The target is the C-terminal domain of an M1 alanyl aminopeptidase from the gill symbiont of Solemya elarraichensis.

Target sequence: MAALSITVQRCWQPLSQRLLKDFEKRWSDMPLVMDKWFGVQASVPTVETVEAVTALMSHPAFTLTNPNRVRALVGSFAMNNPVAFHRADGAGYTLLADLVIELNDKNPQVAARLVRHMSRWRRYDENRSALMKAQLERIAAIPAISRDVSEIVNRSLT

Its site is mostly helical. The target's Leu19, Leu20, Phe23, Trp27, Leu32, Val33, Trp37 and Val40 form a hydrophobic surface, accompanied by the positive charges of Arg26 and Lys36 and the hydroxyl of Ser43. Loops contribute Pro14 to Ser16, Met30, and Val44 to Thr46.

The starting design, a 63-residue minibinder that lays two helices against this site, is: QSAREKELKAEIKALEEFIELLRKEMESEEFDPSFEKAVEEMIKSLEEELEAIKEELEEVESQ

This is the structural model for those sequences.
Amino acid sequence: MAALSITVQRCWQPLSQRLLKDFEKRWSDMPLVMDKWFGVQASVPTVETVEAVTALMSHPAFTLTNPNRVRALVGSFAMNNPVAFHRADGAGYTLLADLVIELNDKNPQVAARLVRHMSRWRRYDENRSALMKAQLERIAAIPAISRDVSEIVNRSLT
Amino acid sequence: QSAREKELKAEIKALEEFIELLRKEMESEEFDPSFEKAVEEMIKSLEEELEAIKEELEEVESQ
Repeated sequence: MAALSITVQRCWQPLSQRLLKDFEKRWSDMPLVMDKWFGVQASVPTVETVEAVTALMSHPAFTLTNPNRVRALVGSFAMNNPVAFHRADGAGYTLLADLVIELNDKNPQVAARLVRHMSRWRRYDENRSALMKAQLERIAAIPAISRDVSEIVNRSLT
Repeated sequence: QSAREKELKAEIKALEEFIELLRKEMESEEFDPSFEKAVEEMIKSLEEELEAIKEELEEVESQ
């Protein structure tokens, strides 16, 4: 079961996971290069990239305390990958909102920057607009919401 | 040489290698041609970063 699932995901991506892993081993000590390594993968225009970004958030070189790495992976995903970010089931919005909630206390400026990617929800079709609005409402309801995040979310909903 | 100069040179080499990796992926028999434009845009983005780093290296070396 797991082996078949991994093979199907590998067939959908244009980039060899073996070559990406070999590259990482050679350049893991170079932060700017690793930011690009994450960002390229976040930009692969397939609906399966949502799952790839989720998996990359478990990568040893990824940490929520590194704002450049968060922007390189999740920021690139939200800004540069409309195929995946606006996936019809809303999984891209859920991924983003979960991260905003996690970062709300840890790095509210980064969290606020991320939530802006859903601020223009009204401009999308009815389904995507409803899904983004629901995530904004979920963020608005968290206890102890930061001023930075609250400002963007409340503006987006009004 | 200086730590910054060595760092910039290493970044240049790494980005050149990354660009070559992406170009080789497009030449692969298994490459799905529907992704060609996306990979070309990734390469273009890396080439722009590479050029900026090369310009910074020239500035550092001139000092």

All structures and binding effects described here are computed predictions, not measurements. Each variant changes residues of the binder and is compared with the template, the best design so far.

With glutamate 7 changed to aspartate, the binder is predicted to underperform the template. Glu7, in the first helix, only grazes target Met30, and the variant has no reliable pose. So faint a contact explains little, though aspartate's lower helix propensity may matter.

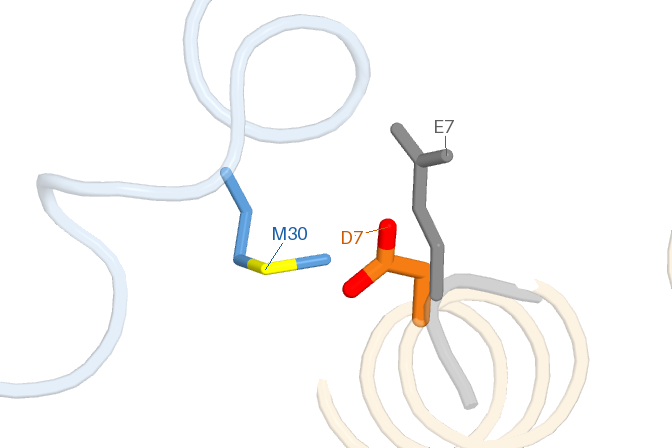
Glutamate 7 to aspartate near target Met30, with the old side chain gray, the new one orange and target residues blue. Dashes in these pictures mark polar contacts in a single prediction; the text follows the consensus of the predictions, so the two can differ.

Once phenylalanine 35 becomes tyrosine, predicted binding is far weaker. Phe35, in the second helix, rests on target Pro14, Pro45 and Thr46. Adding one hydroxyl leaves the binder without a dependable placement, suggesting that this patch resists extra length or polarity.

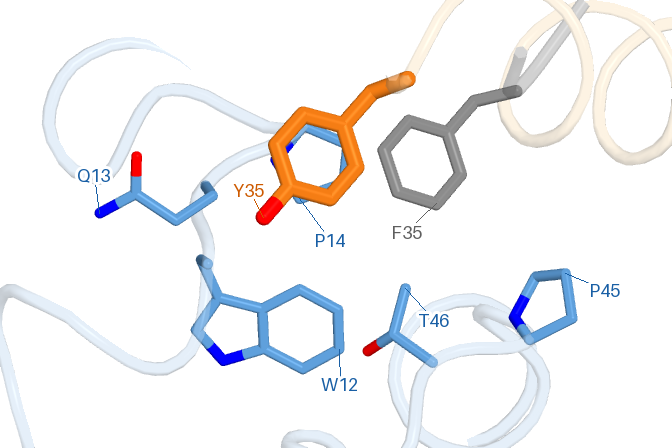
Phenylalanine 35 to tyrosine beside target Pro14, Pro45 and Thr46.

Against the template, phenylalanine 18 to tryptophan, valine 39 to isoleucine and leucine 46 to asparagine are predicted to make a far poorer binder. Phe18 sits centrally among target Phe23, Lys36, Trp37 and Val40, Leu46 lies against target Lys36, and Val39 has no lasting contact. The pose becomes uncertain, perhaps through crowding at 18 or lost packing at 46.

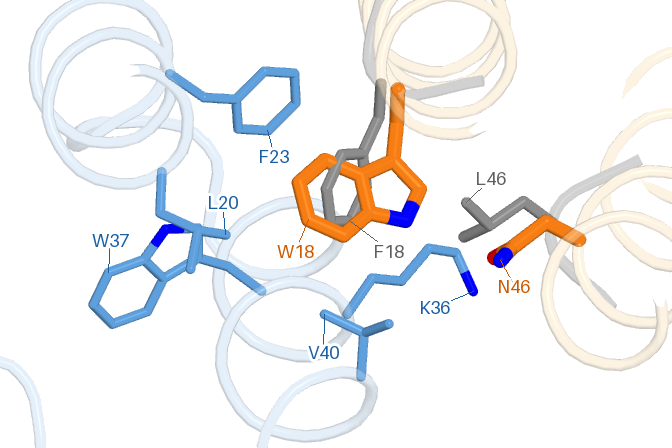
Phenylalanine 18 to tryptophan and leucine 46 to asparagine near target Phe23, Lys36, Trp37 and Val40.

Modelling says methionine 42 to asparagine greatly strengthens the interface. Met42 lies across target Val40, Ser43 and Val44. Asn42 still touches Val40 and now hydrogen-bonds to Ser43, so a short polar group seems to suit that hydroxyl better than a long, flexible nonpolar chain. This variant becomes the template.

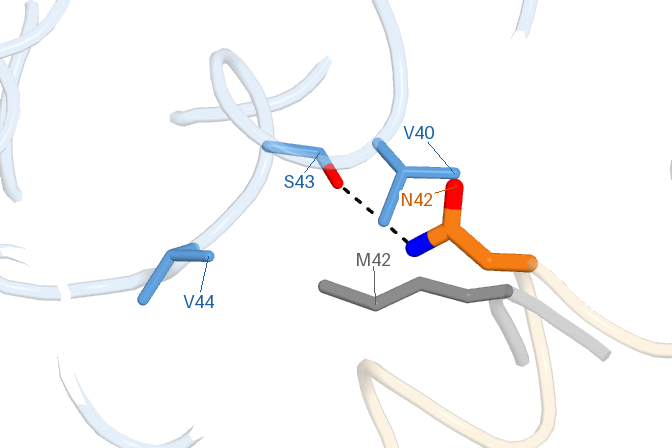
Methionine 42 to asparagine beside target Val40, Ser43 and Val44.

Carrying phenylalanine 18 to tyrosine, phenylalanine 31 to alanine and isoleucine 53 to tyrosine, the binder falls far below the template in predicted binding. Phe31, in the binder's loop, skims target Pro14, while Ile53 meets target Leu32. No reliable pose emerges. A hydroxyl may be unwelcome in the hydrophobic centre, but any of the three changes could contribute.

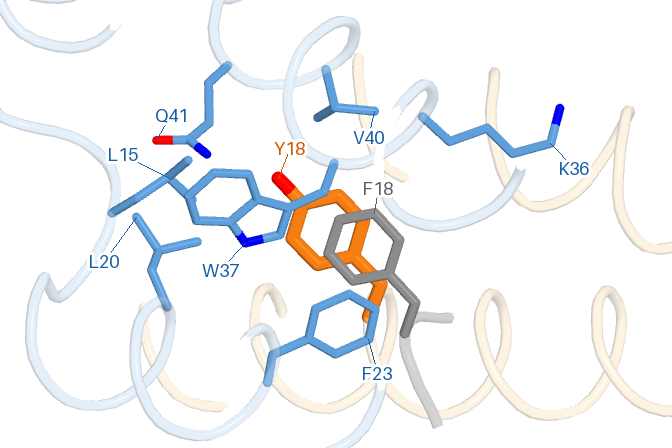
Phenylalanine 18 to tyrosine among target Phe23, Lys36, Trp37 and Val40.

The leucine 21 to valine variant is expected to bind much more weakly. Leu21 nestles against target Leu19 and Phe23, whereas the shorter valine only brushes Leu19. Binder Glu17 picks up contact with Phe23, but that apparently cannot replace leucine's reach.

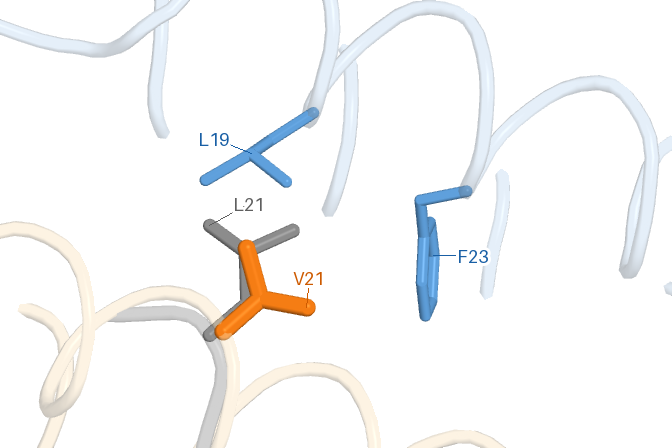
Leucine 21 to valine beside target Leu19 and Phe23.

With lysine 13 to arginine, phenylalanine 35 to alanine and leucine 46 to lysine in place, the binder is predicted to trail the template badly. Lys13 had rested on target Trp27, and the variant has no trustworthy pose. Alanine probably leaves the target's proline patch uncovered, while Lys46 would bring a like charge toward target Lys36.

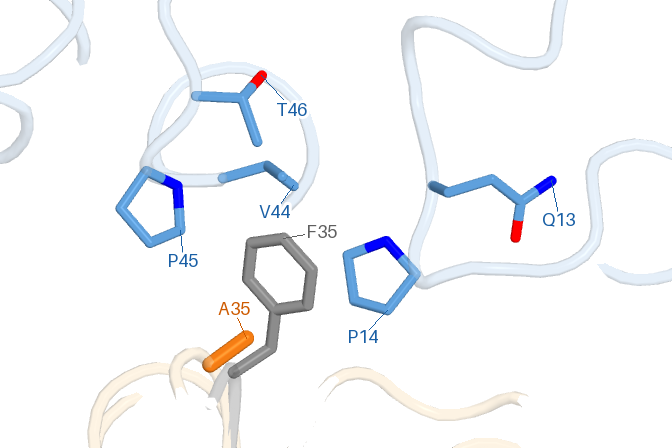
Phenylalanine 35 to alanine, laid onto the earlier design's pose, near target Pro14, Pro45 and Thr46.

Once alanine 14 to isoleucine, asparagine 42 to tyrosine and leucine 46 to aspartate are introduced, computed binding is far weaker. Ala14 fits against target Trp27 and Val33, where isoleucine may be too bulky. Tyrosine is unlikely to reproduce asparagine's bond to target Ser43, and aspartate removes a nonpolar side chain. Without a dependable pose, these remain guesses.

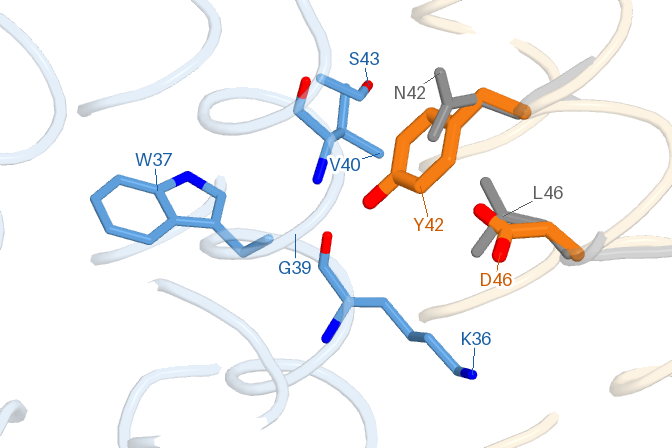
Asparagine 42 to tyrosine and leucine 46 to aspartate, laid onto the earlier design's pose, near target Lys36, Val40 and Ser43.

Phenylalanine 18 to tyrosine with glutamate 49 to glutamine is predicted to leave a much poorer binder. Glu49 touches target Leu32 and forms a salt bridge with target Lys36, which neutral glutamine cannot do. The pose is again unresolved, and the lost charge cannot be separated from the added hydroxyl.

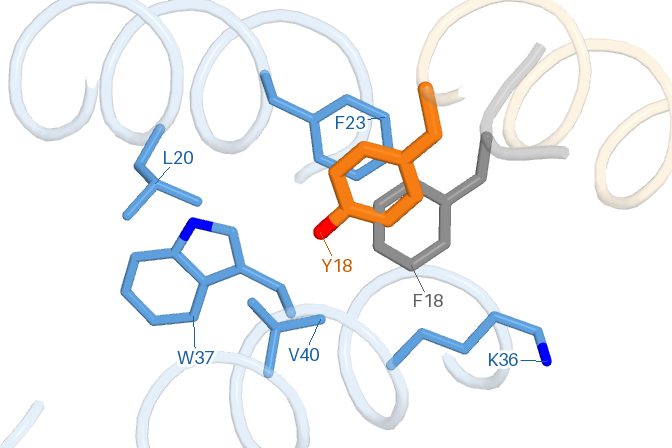
Phenylalanine 18 to tyrosine near target Leu20, Phe23, Trp37 and Val40.

In the model, alanine 14 to glutamate, phenylalanine 18 to lysine and glutamate 25 to aspartate severely weaken the interface. Glu25 lies against target Leu15 and Ser16 and hydrogen-bonds to the Ser16 backbone, which aspartate may not reach. The other changes put charges against hydrophobic surface, a plausible reason that no reliable pose appears.

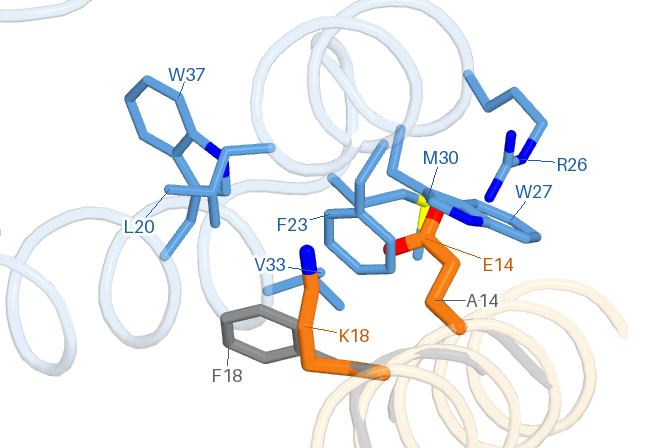
Phenylalanine 18 to lysine and alanine 14 to glutamate, laid onto the earlier design's pose, near target Phe23, Trp27, Val33 and Trp37.

A binder carrying glutamate 7 to leucine, leucine 21 to isoleucine and asparagine 42 to aspartate underperforms the template in predicted binding. Leu7 settles on target Met30, Ile21 retains target Leu19 and Phe23, and Asp42 keeps the bond to target Ser43. Binder Glu17 trades packing on target Trp27 for Phe23. Such similar contacts do not clearly explain the decline.

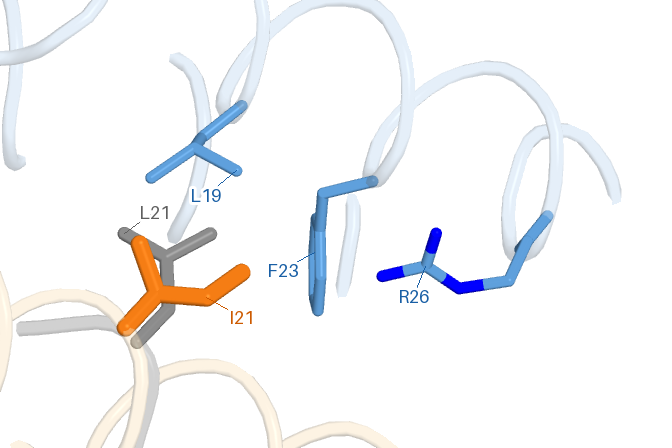
Leucine 21 to isoleucine beside target Leu19, Phe23 and Arg26.

All told, the variant with lysine 24 to glutamate and phenylalanine 35 to leucine is expected to bind more strongly. Lys24 had no lasting contact, but Glu24 leans on target Leu19. Leu35 keeps the target's Pro14 and Pro45 and exchanges Thr46 for Val44, so this patch does not seem to need a ring. Binder Leu21 also reaches target Leu20, although Glu49 and Ile53 lose some packing. Neither change can be credited alone, and both enter the template.

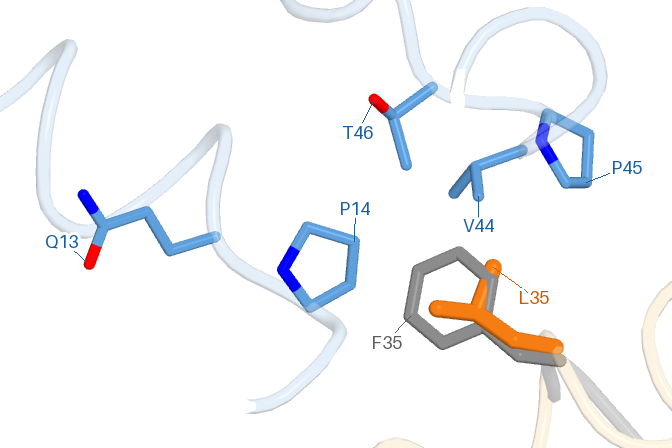
Phenylalanine 35 to leucine beside target Pro14, Val44, Pro45 and Thr46.

With phenylalanine 18 to histidine, leucine 46 to tyrosine and isoleucine 53 to valine, the binder is predicted to fall well short of the template. Its placement is uncertain. Ile53 now only skims target Leu32, so the likelier causes are a polar ring in the hydrophobic centre or a bulky one beside target Lys36.

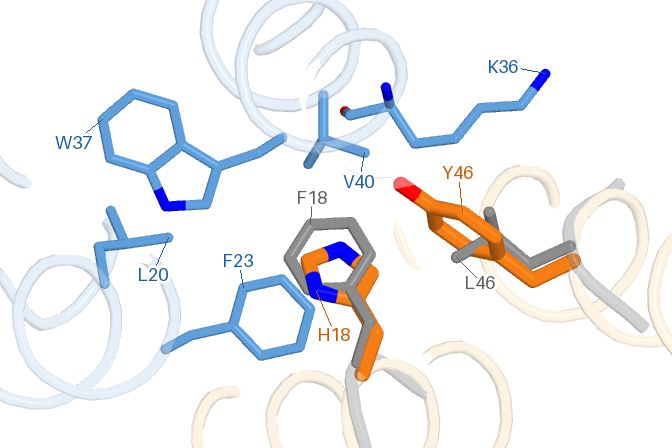
Phenylalanine 18 to histidine and leucine 46 to tyrosine, laid onto the earlier design's pose, near target Phe23, Lys36 and Val40.

Once alanine 14 to glycine, phenylalanine 18 to leucine and glutamate 49 to aspartate are introduced, predicted binding is tighter. Gly14 only brushes the target. Leu18 gives up target Trp37 but holds Phe23, Lys36 and Val40, and Asp49 preserves the salt bridge to Lys36. Binder Leu15 gains target Lys36 and Ile53 regains target Leu32, while contacts with target Met30 and Val40 thin elsewhere. Smaller side chains may let the helices seat better, and all three carry forward.

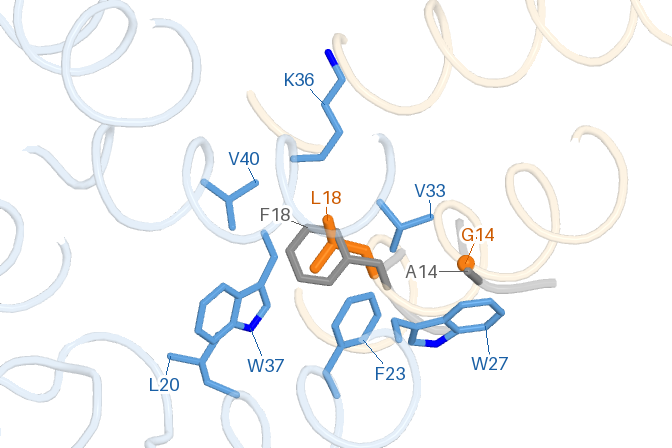
Phenylalanine 18 to leucine and alanine 14 to glycine near target Phe23, Trp27, Val33, Lys36 and Val40.

Against this template, glutamate 17 to tryptophan is predicted to give a far poorer binder. Glu17 touches target Phe23 and Trp27, hydrogen-bonds to Trp27 and forms a salt bridge with Arg26. Tryptophan rests on Arg26 and Trp27 but makes neither bond, and binder Leu18 loses target Val40. Extra surface seems a poor substitute for those polar links.

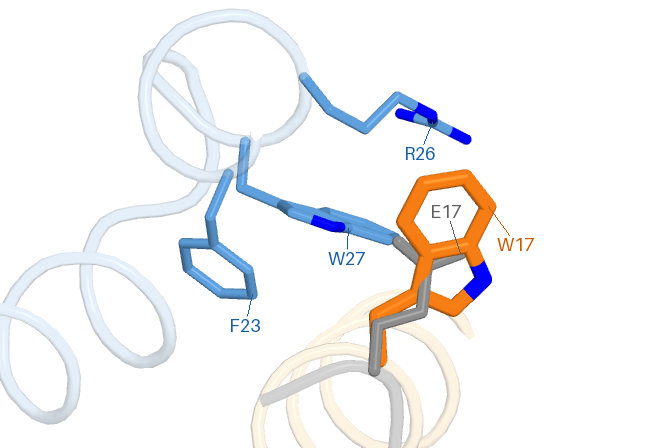
Glutamate 17 to tryptophan beside target Phe23, Arg26 and Trp27.

Modelling says leucine 15 to tyrosine with glutamate 24 to proline greatly weakens the interface. Leu15 spans target Leu32, Val33 and Lys36, and tyrosine loses Leu32. Pro24 releases target Leu19, and neighbouring Glu25 loses its bond to target Ser16, possibly because proline distorts the first helix.

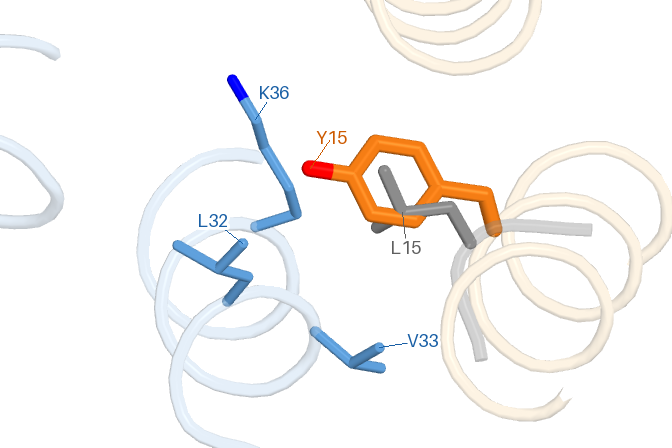
Leucine 15 to tyrosine beside target Leu32, Val33 and Lys36.

Carrying alanine 10 to isoleucine and phenylalanine 31 to tyrosine, the binder is far behind the template in predicted binding. Ile10 keeps alanine's contact with target Met30 and adds Trp27, while Tyr31 loses only a faint touch on target Pro14. The contacts do not account for so large a drop.

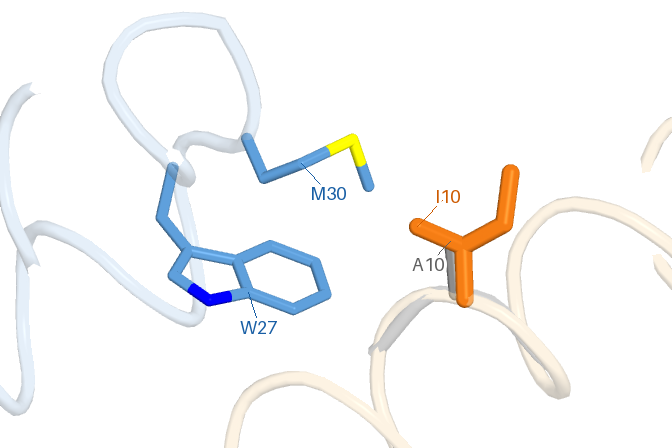
Alanine 10 to isoleucine beside target Trp27 and Met30.

The variant with leucine 15 to isoleucine, glutamate 25 to arginine and phenylalanine 31 to glutamate is expected to bind more weakly. Ile15 merely grazes target Val33, and Glu31 makes no lasting contact. Arg25 leaves target Ser16 and Leu19, reaching Trp12 and hydrogen-bonding to the Cys11 backbone. Those new contacts apparently fail to offset the lost packing, which includes binder Leu21 on target Leu20.

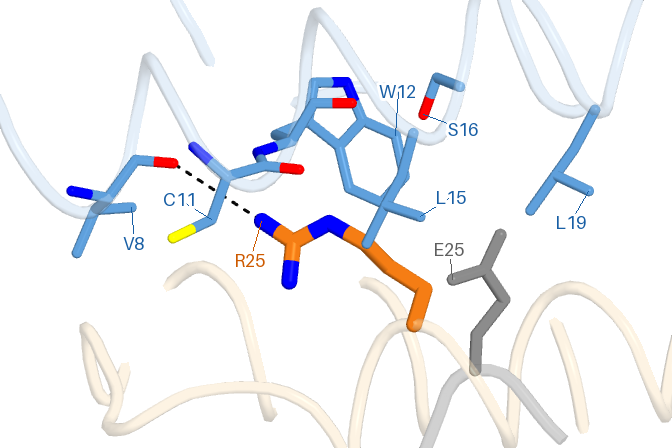
Glutamate 25 to arginine near target Cys11, Trp12, Leu15, Ser16 and Leu19.

With glutamate 17 to tryptophan and phenylalanine 31 to isoleucine in place, the binder is predicted to underperform the template by a wide margin. Trp17 touches target Phe23 and Arg26 but again forms neither polar link, and Ile31 stays clear of the target. Binder Leu18 and Leu21 shift toward target Trp37, losing Val40 and Phe23 respectively. The result echoes that of tryptophan 17 alone.

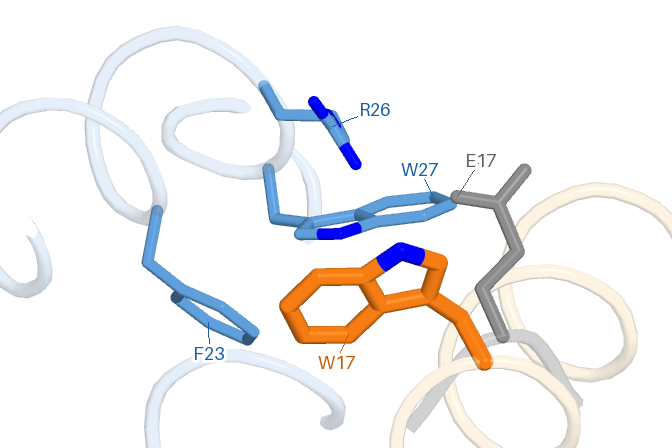
Glutamate 17 to tryptophan near target Phe23, Arg26 and Trp27.

The best design overall carries Gly14, Leu18, Glu24, Leu35, Asn42 and Asp49. It has a confidently modelled interface and is predicted to bind far better than the start.

Final sequence: QSAREKELKAEIKGLEELIELLREEMESEEFDPSLEKAVEENIKSLEEDLEAIKEELEEVESQ

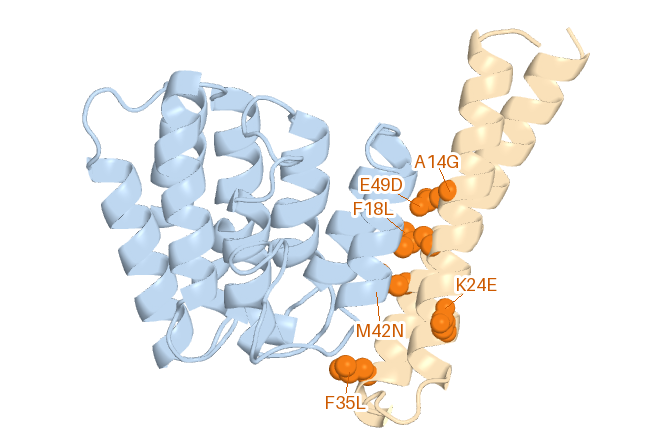
The final complex, with the target pale blue, the binder pale orange and side chains that differ from the start as orange spheres.

For this target, the predictions favor medium-sized nonpolar side chains framed by well-placed polar ones. Binder leucines at 15, 18 and 21 cover the target's hydrophobic helices, Leu35 covers its proline patch, and Leu46 and Ile53 meet its Lys36 and Leu32. Around them, the predictions favor binder Glu17 for target Arg26 and Trp27, Glu25 for the target's Ser16 backbone, Asn42 for target Ser43, and an acid at 49 for target Lys36.

Single changes argue against tryptophan at binder position 17, valine at 21, tyrosine at 35 and aspartate at 7. Combined changes suggest, less firmly, keeping position 14 small and avoiding bulkier or polar groups at 18, replacements for leucine at 15 and 46, and proline within the first helix.